Researcher: The target is a SET domain-containing protein from Agaricomycetes.

Target sequence: MLPHDCTPPPHWPSESVTYINRARYAHSLPAEITSELKRSGSASNSSDEARPSSKSKPPVVIRTITSPDHPAYNQRGLFASKKILPRTFILPYYGEIHSDTRSQSDYDLSLFRSPSTGLSVGVDAAKMGNEARFVNDYRGTDAKRANAEFREGWDGVRRMEVWSGSEGIKKGEEILVSYGKGWWHARLGDQGDGEASSAPT

Starting minibinder: MVPEEFRELVRRKLRKLARRAGVSEEEFERIFREFEEKYGEAEDEEDYLILALQPLKKYIGRPLKFINPFYFLFN

Co-folded model of the target and the binder:
């Protein structure tokens, strides 16, 4: 296991997951994809204006889920440590950037599809990541909808980010997303509704 | 409503997961029936899969973060 980039936040599983404060890149990542991460990102930072300092501690805290009715009971969740305004950047989703198959990972978030190689590029937080890896899906909780979303962003390279939704998030509330939405748009779309999906790979 | 072959695949994968977690076949069938009664008419495959997984999370002794639920289903 690689060493942590800095002191992990409270409740971090330090014996099994490395805490990182920047993206890591798989050694096997093709040079074309590395170039696309740095060159082809949107240069606009207008969506990130709620980010006055990249070194600011994110407004989040990791906690154990104690409600027996919650699908992630006795697992970790991510909670707002203070009020988060609507449509506001919360934190990046750090992990290992890769273009291979990560079938054993529950933490592999799709980032984009490389136009030069046709490969899907993901952010895998199974072995290394930050607080964002503990965000849960809203389905099956008391919440009627997600209060946050994964969004592609830019800080000199392409990255995945967590942003609050239209109603913001109150202090102490769990940050909840809808898993898999980026996955569908990048890979499968609505093919599962059609007749053509006869052989998954 | 999602296609029948998709629902059959989900049922098969979840039965395997439940068996590994020590859930009896009878209990799994009850759990899946209750899920189907509540959500069997879901129109979105992603919704169906994520909702089908939720009742089993409590029986599994490790965290399951299904950020890519279709990797679980097809791998």
């Amino acid at each position: 296991m690689l060493p942590h980039d800095c002191t992990p936040p409270p409740h971090w599983p330090s014996e099994s997951v490395t805490y990182i404060n920047r993206a890591r890149y798989a050694h096997s990542l093709p040079a074309e994809i590395t170039s696309e991460l740095k060159r082809s990102g949107s240069a606009s930072n207008s969506s990130d204006e709620a980010r006055p300092s990249s070194k600011s501690k994110p407004p989040v805290v990791i906690r154990t889920i104690t409600s027996p009715d919650h699908p992630a009971y006795n697992q970790r969740g991510l909670f707002a440590s203070k009020k988060i305004l609507p449509r506001t950047f919360i934190l990046p989703y750090y992990g290992e950037i890769h273009s291979d198959t990560r079938s054993q990972s529950d933490y592999d978030l799709s980032l984009f599809r490389s136009p030069s190689t046709g490969l899907s590029v993901g952010v895998d937080a199974a072995k290394m990541g930050n607080e964002a890896r503990f965000v849960n899906d809203y389905r099956g909780t008391d919440a009627k909808r997600a209060n946050a979303e994964f969004r592609e962003g830019w800080d000199g390279v392409r990255r995945m980010e967590v942003w609050s939704g239209s109603e913001g998030i109150k202090k102490g509330e769990e940050i909840l997303v809808s898993y898999g939405k980026g996955w569908w748009h990048a890979r499968l779309g609505d093919q599962g509704d059609g007749e053509a999906s006869s052989a998954p790979t | 409503m999602v296609p029948e072959e998709f629902r059959e695949l989900v049922r098969r994968k979840l039965r395997k997961l439940a068996r590994r977690a020590g859930v009896s076949e009878e209990e799994f069938e009850r759990i899946f029936r209750e899920f189907e009664e509540k959500y069997g008419e879901a129109e979105d495959e992603e919704d169906y899969l994520i909702l089908a997984l939720q009742p089993l999370k409590k029986y599994i002794g490790r965290p399951l973060k299904f950020i890519n639920p279709f990797y679980f289903l097809f791998n």

Modeller: All structures and binding outcomes here are computed predictions, not measurements.

Researcher: What does I50->W do in the binder's third helix?

Modeller: The starting design has no reliable pose, so I50 has no assignable contacts. The change is predicted to impair binding, and the binder remains unplaced.

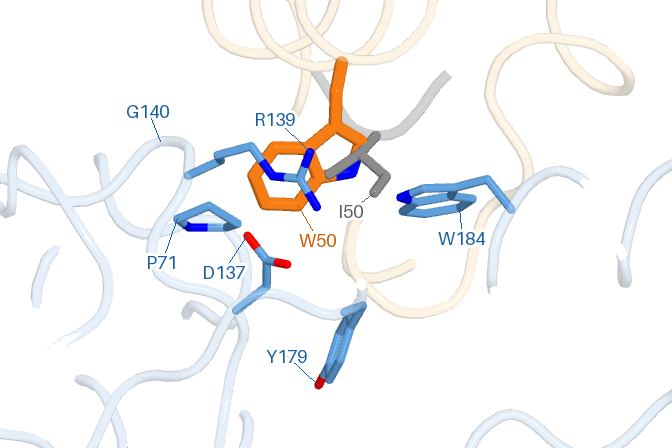
I50->W near target D137, R139 and Y179, with the old side chain gray, the new one orange and target residues blue. In every panel, a dashed line is a polar contact in that particular model; the text counts only contacts that most of the models share.

Researcher: And F66->R, in the binder loop after that helix?

Modeller: F66 has no defined partners either. This design underperforms the start in silico, with no dependable pose to explain why.

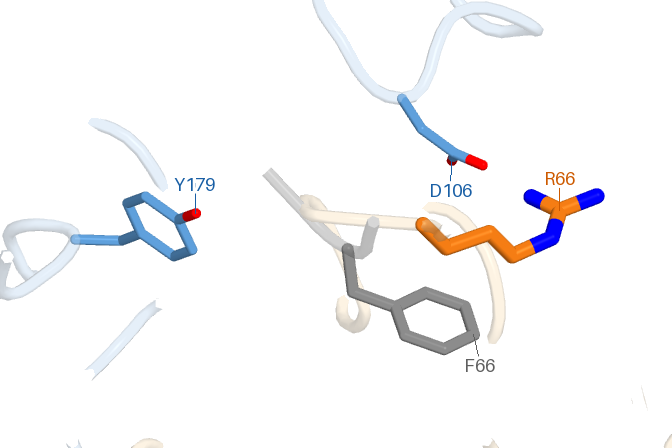
F66->R near target D106 and Y179.

Researcher: What about E46->Y with Q54->Y, both in the binder's third helix?

Modeller: Predicted affinity falls relative to the start. The interface is unresolved both before and after.

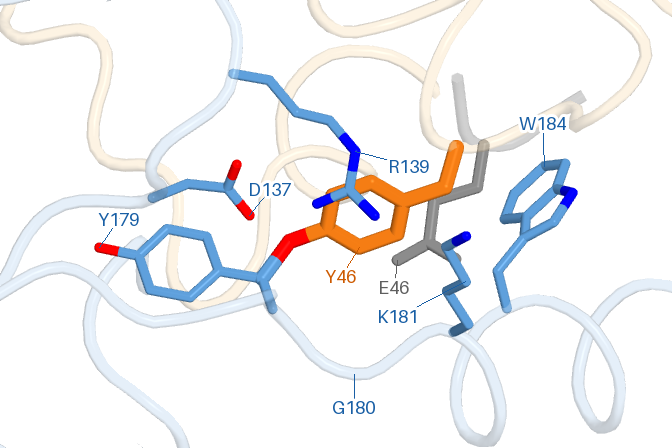
E46->Y near target R139, Y179 and K181.

Researcher: How does the binder fare with K57->L in that helix and L64->R in the loop?

Modeller: The pair is disfavored by the calculation. Neither old nor new residues have trustworthy contacts.

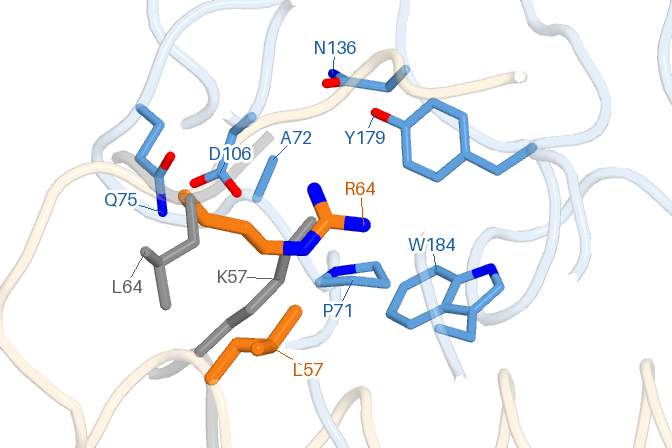
K57->L and L64->R near target P71, Q75 and D106.

Researcher: And K58->Y, late in the binder's third helix?

Modeller: It underperforms in silico, again without a settled pose. The start remains the best design so far.

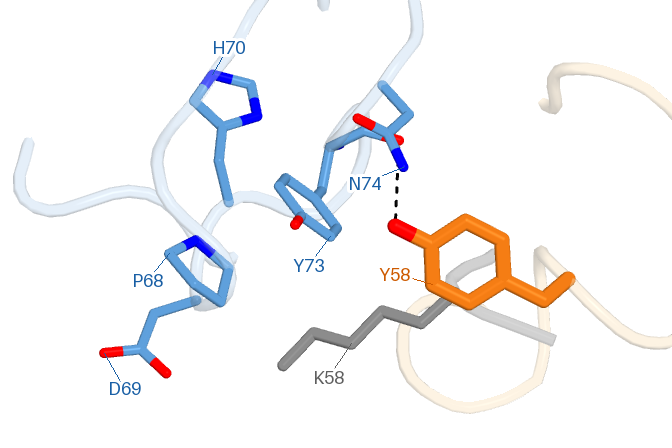
K58->Y near target P68, H70 and Y73.

Researcher: What happens with L64->V alone in the binder's loop?

Modeller: L64 has no assignable partners. Predicted affinity rises sharply, and the change is kept. The binder now docks, with V64 resting against target D106 and hydrogen bonding through its backbone to target Q75. A smaller, beta-branched side chain may fit better and favor an extended backbone there.

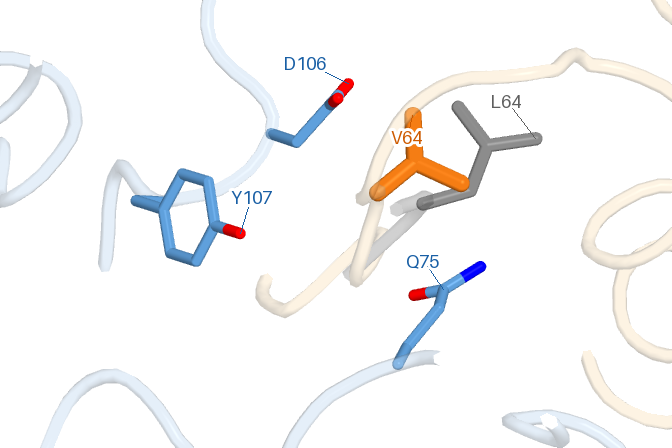
L64->V near target Q75, D106 and Y107.

Researcher: From there, what about V64->W with N75->Y at the binder's C-terminus?

Modeller: V64 holds those contacts, while N75 only grazes target S103. The pair is predicted to destabilize the complex severely, and no reliable pose survives. Tryptophan may be too bulky, though its effect is not isolated.

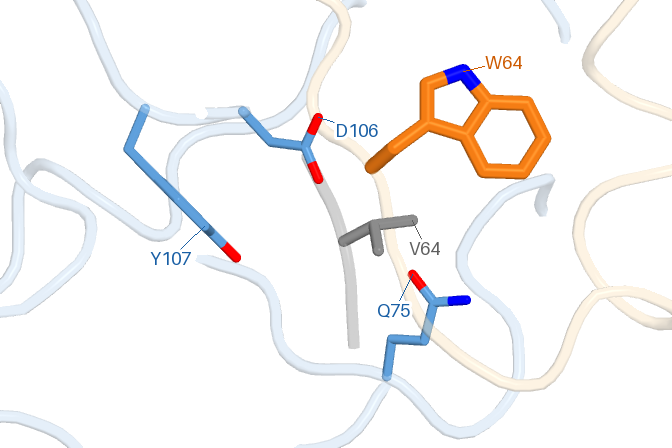
V64->W near target Q75, D106 and Y107.

Researcher: And E46->P with K57->R in the binder's third helix?

Modeller: E46 packs and forms a salt bridge with target R139 and hydrogen bonds to target S178; K57 brushes target P71, Q75 and N136. In silico, this greatly underperforms the best design so far. The binder shifts: P46 meets target K181 and W184, and R57 contacts target P71 and Q75. Binder I67 loses its backbone bond to target D106 and some packing, a plausible cost.

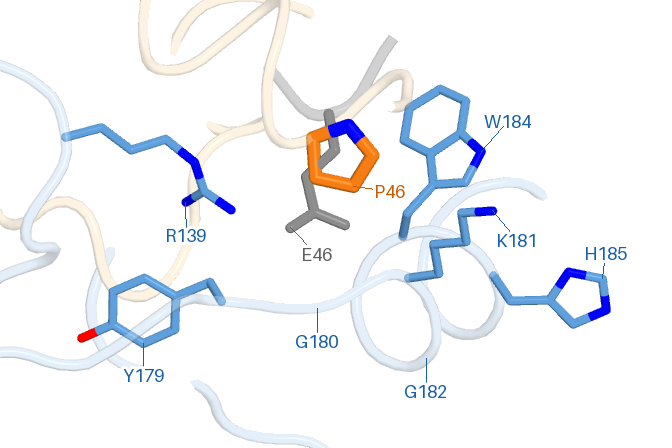
E46->P near target R139, K181 and W184.

Researcher: What about I67->T in the binder's loop and Y71->L in its fourth helix?

Modeller: Besides that backbone bond, I67 nestles among target Y93, Y107, D108, L109, F150 and Y179. Y71 skims target T101, R102, S103 and W183. Predicted affinity falls steeply, and the pose becomes uncertain. Polar threonine probably suits that largely aromatic pocket poorly, but either change could contribute.

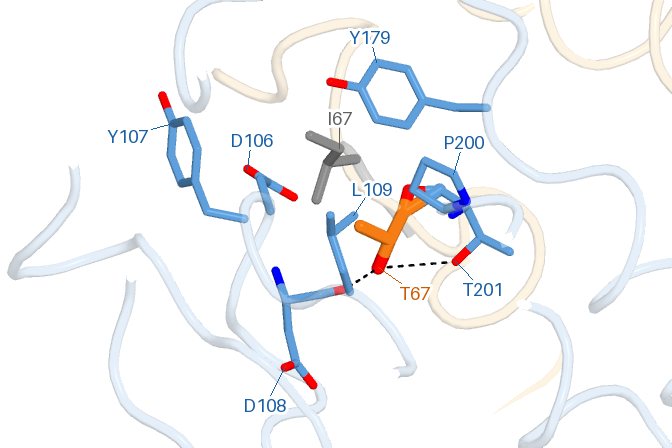
I67->T near target Y107, L109 and Y179.

Researcher: How do binder changes I50->Y and Y71->S fare?

Modeller: I50 lies against target D137, R139 and Y179, while Y71 has only its light contacts. The calculation strongly disfavors the pair, leaving no clear pose. Crowding at 50 or losing the ring at 71 might be responsible.

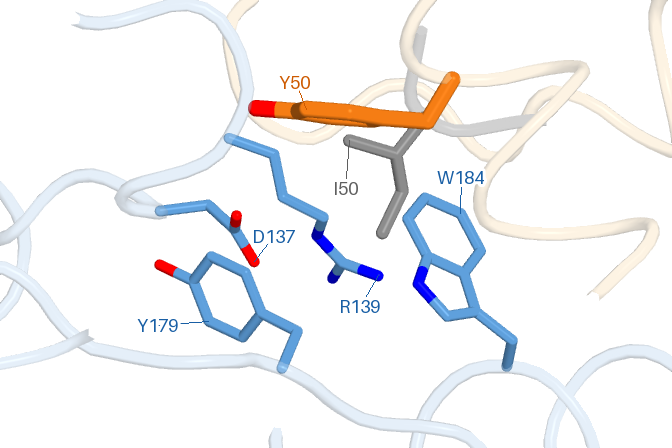
I50->Y near target D137, R139 and Y179.

Researcher: And binder Y71->D alone, replacing that lightly touching ring?

Modeller: It is predicted to impair binding greatly. D71 hydrogen bonds to target W183 but sits near target D108, so repulsion between the acids, plus the lost ring, likely outweighs that bond.

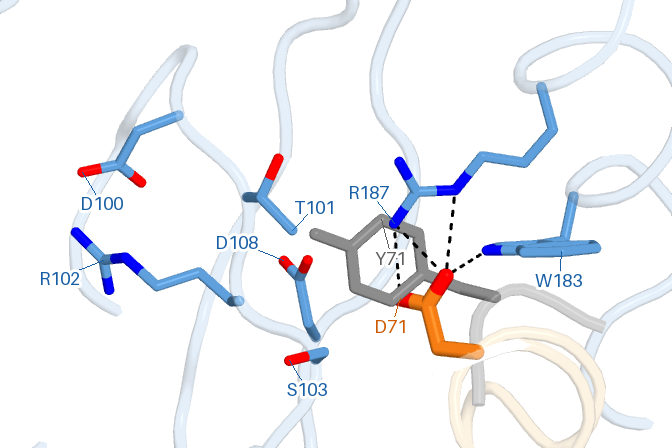
Y71->D near target R102, D108 and W183.

Researcher: What does L51->P do in the binder's third helix?

Modeller: L51 leans on target R139. Predicted affinity is essentially unchanged, and leucine stays. Proline keeps that contact, while binder E46 loses its salt bridge and hydrogen bond, suggesting these are dispensable here.

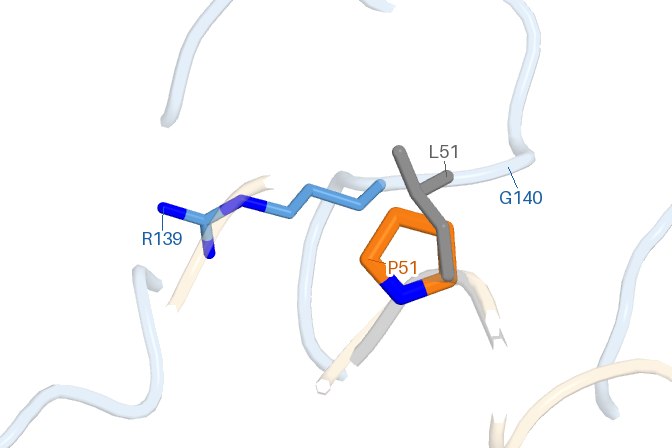
L51->P near target R139 and G140.

Researcher: What about P63->I and N68->D in the binder's loop?

Modeller: P63 rests on target Q75, and N68 hydrogen bonds to target S110. Together the changes are predicted to destabilize the complex greatly, and the binder cannot be placed reliably. Lost proline rigidity or added charge near acidic target D108 could be the cause.

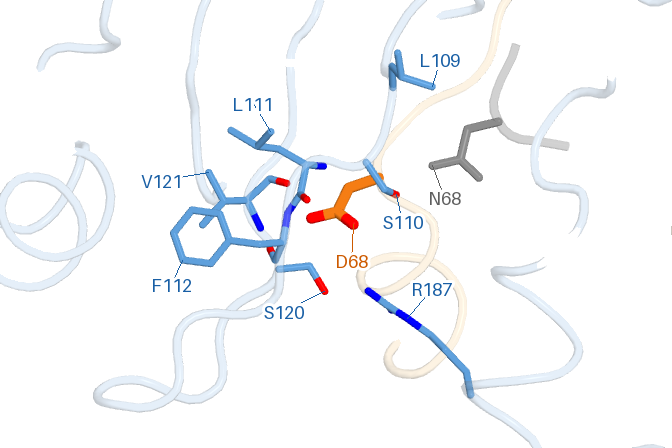
N68->D laid onto the earlier pose, near target L109, S110 and L111.

Researcher: And F70->D with Y71->F in the binder's fourth helix?

Modeller: F70 packs against target W183, which Y71 only brushes. This design heavily underperforms in silico. In a shifted pose, D70 forms a salt bridge with target R187 and F71 meets target S103, but binder E46, Q54 and V64 lose hydrogen bonds. The new contacts apparently cannot compensate.

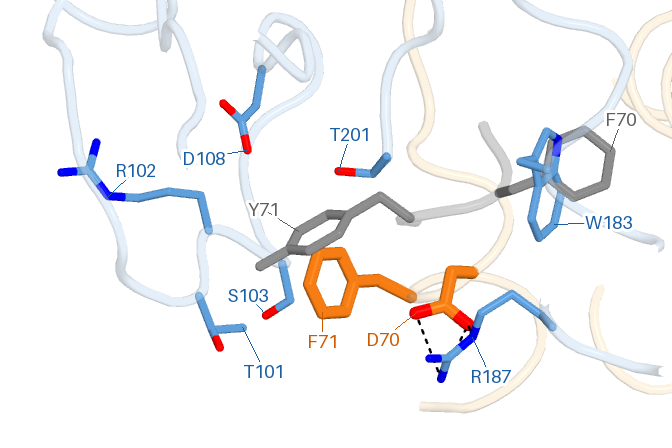
F70->D and Y71->F near target S103, W183 and R187.

Researcher: How about binder E41->G, in the loop before the third helix, with E46->Q?

Modeller: E41 has no lasting target contact; E46 engages target R139 and S178. The pair is predicted to improve binding, and both changes are kept. Q46 gives up the salt bridge, retains the packing and hydrogen bond, and adds a bond to the backbone of target Y179. Binder Y71 also settles against target W183. Glutamine's ability to donate hydrogen bonds may help, though G41, still without steady contacts, could contribute.

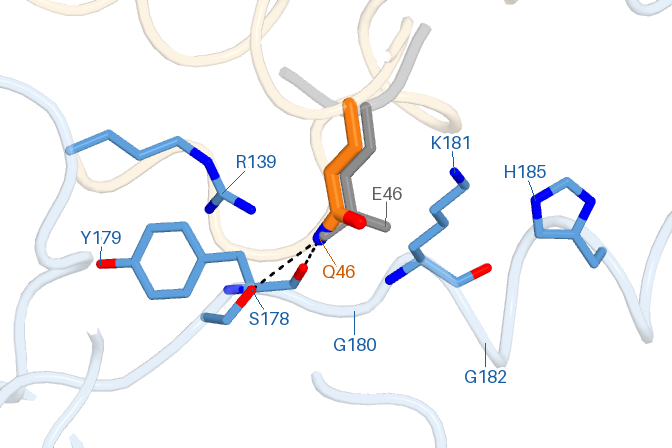
E46->Q near target R139, S178 and Y179.

Researcher: What follows from binder Q46->E with I67->F?

Modeller: Q46 makes those bonds, and I67 fills the aromatic pocket. Predicted affinity falls far below that of the best design so far. E46 regains its salt bridge, but the binder moves and F67 merely grazes target D106. Phenylalanine may be too large for the pocket, although the reversal at 46 clouds that reading.

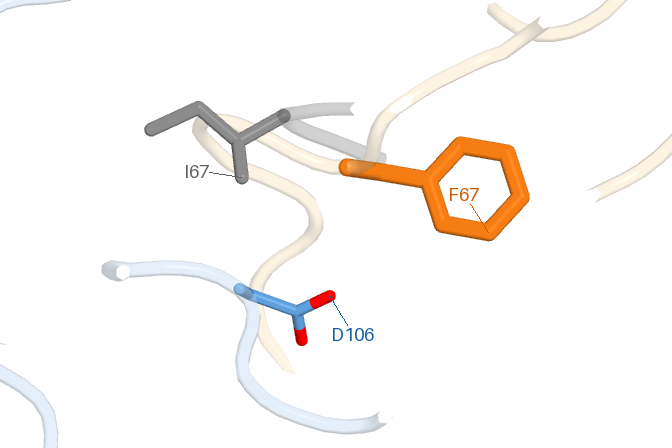
I67->F near target D106, with the old binder laid onto the new pose.

Researcher: And M1->P at the binder's N-terminus, with Y59->K in its third helix?

Modeller: Neither old residue touches the target consistently. The pair is predicted to stabilize the complex substantially and is carried forward. The new residues also lack steady contacts, but binder K58 now packs against target P71, and binder Y71 against target R102. The effect may be indirect; the contacts do not explain its size.

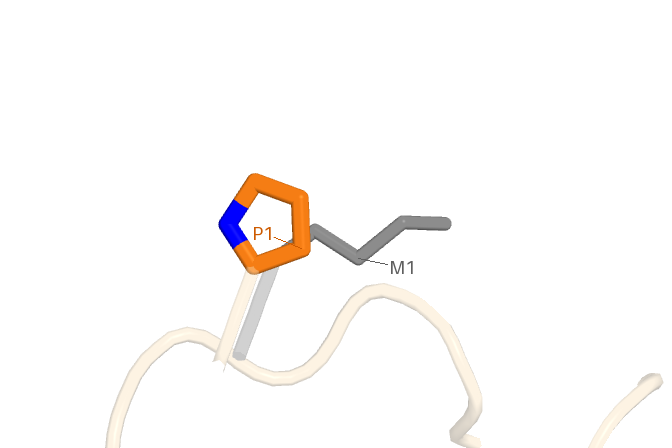
M1->P, with no target residue close enough to draw.

Researcher: What does binder K58->I do?

Modeller: K58 lies on target P71 and hydrogen bonds to the backbone of target P68. The change is disfavored by the calculation. I58 only skims P71, and other contacts rearrange: binder K57 gains a salt bridge to target D106, while binder D44 loses one to target K181. Lysine's reach and charged tip probably suit this spot.

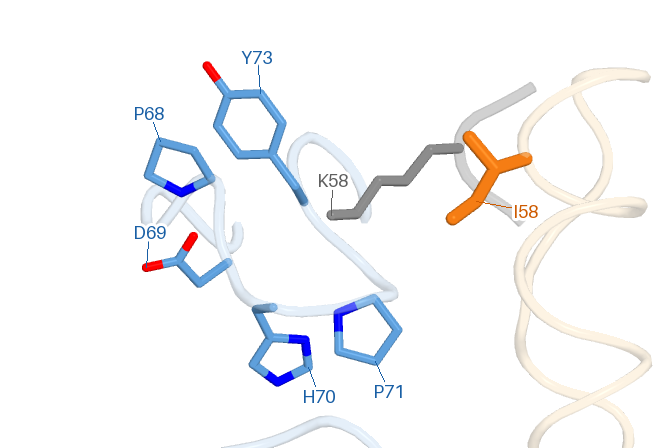
K58->I near target P68, H70 and P71.

Researcher: Which design is best overall?

Modeller: The one carrying M1->P, E41->G, E46->Q, Y59->K and L64->V. It far outperforms the start in silico, with a confidently predicted interface.

Final sequence: PVPEEFRELVRRKLRKLARRAGVSEEEFERIFREFEEKYGGAEDEQDYLILALQPLKKKIGRPVKFINPFYFLFN

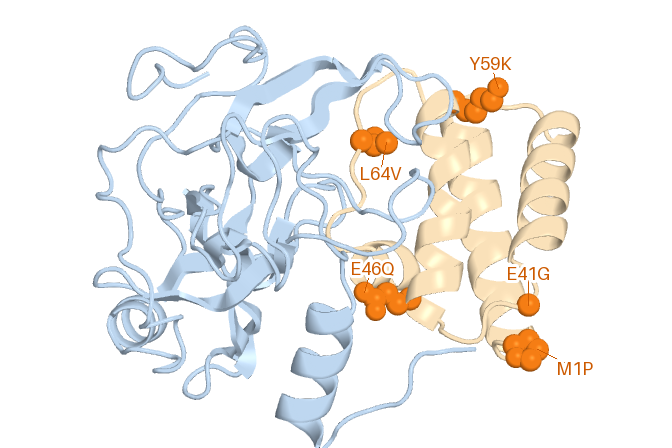
The final complex, with the target pale blue, the binder pale orange and side chains that differ from the start as orange spheres.

Researcher: What does this target want from a binder?

Modeller: The predictions favor a closely fitted binder loop: compact valine at 64, isoleucine at 67 in the target's aromatic pocket, backbone bonds to target Q75 and D106, and neutral N68 bonding to target S110. Binder K65 adds hydrogen bonds, though it is never varied.

Along the third helix, they favor an amide at 46 for target S178 and Y179, aliphatic I50 against target R139, and lysine at 58 reaching target P68. Binder D44 and D47 pair with target K181 and R139, while aromatic binder F70, Y71 and F74 cover the patch around target W183 and W184.

They disfavor aspartate at 71 and isoleucine at 58. Designs with large rings at 50, 64 or 67, or acids at 68 or 70, also fare poorly in silico, though that evidence comes mostly from paired changes.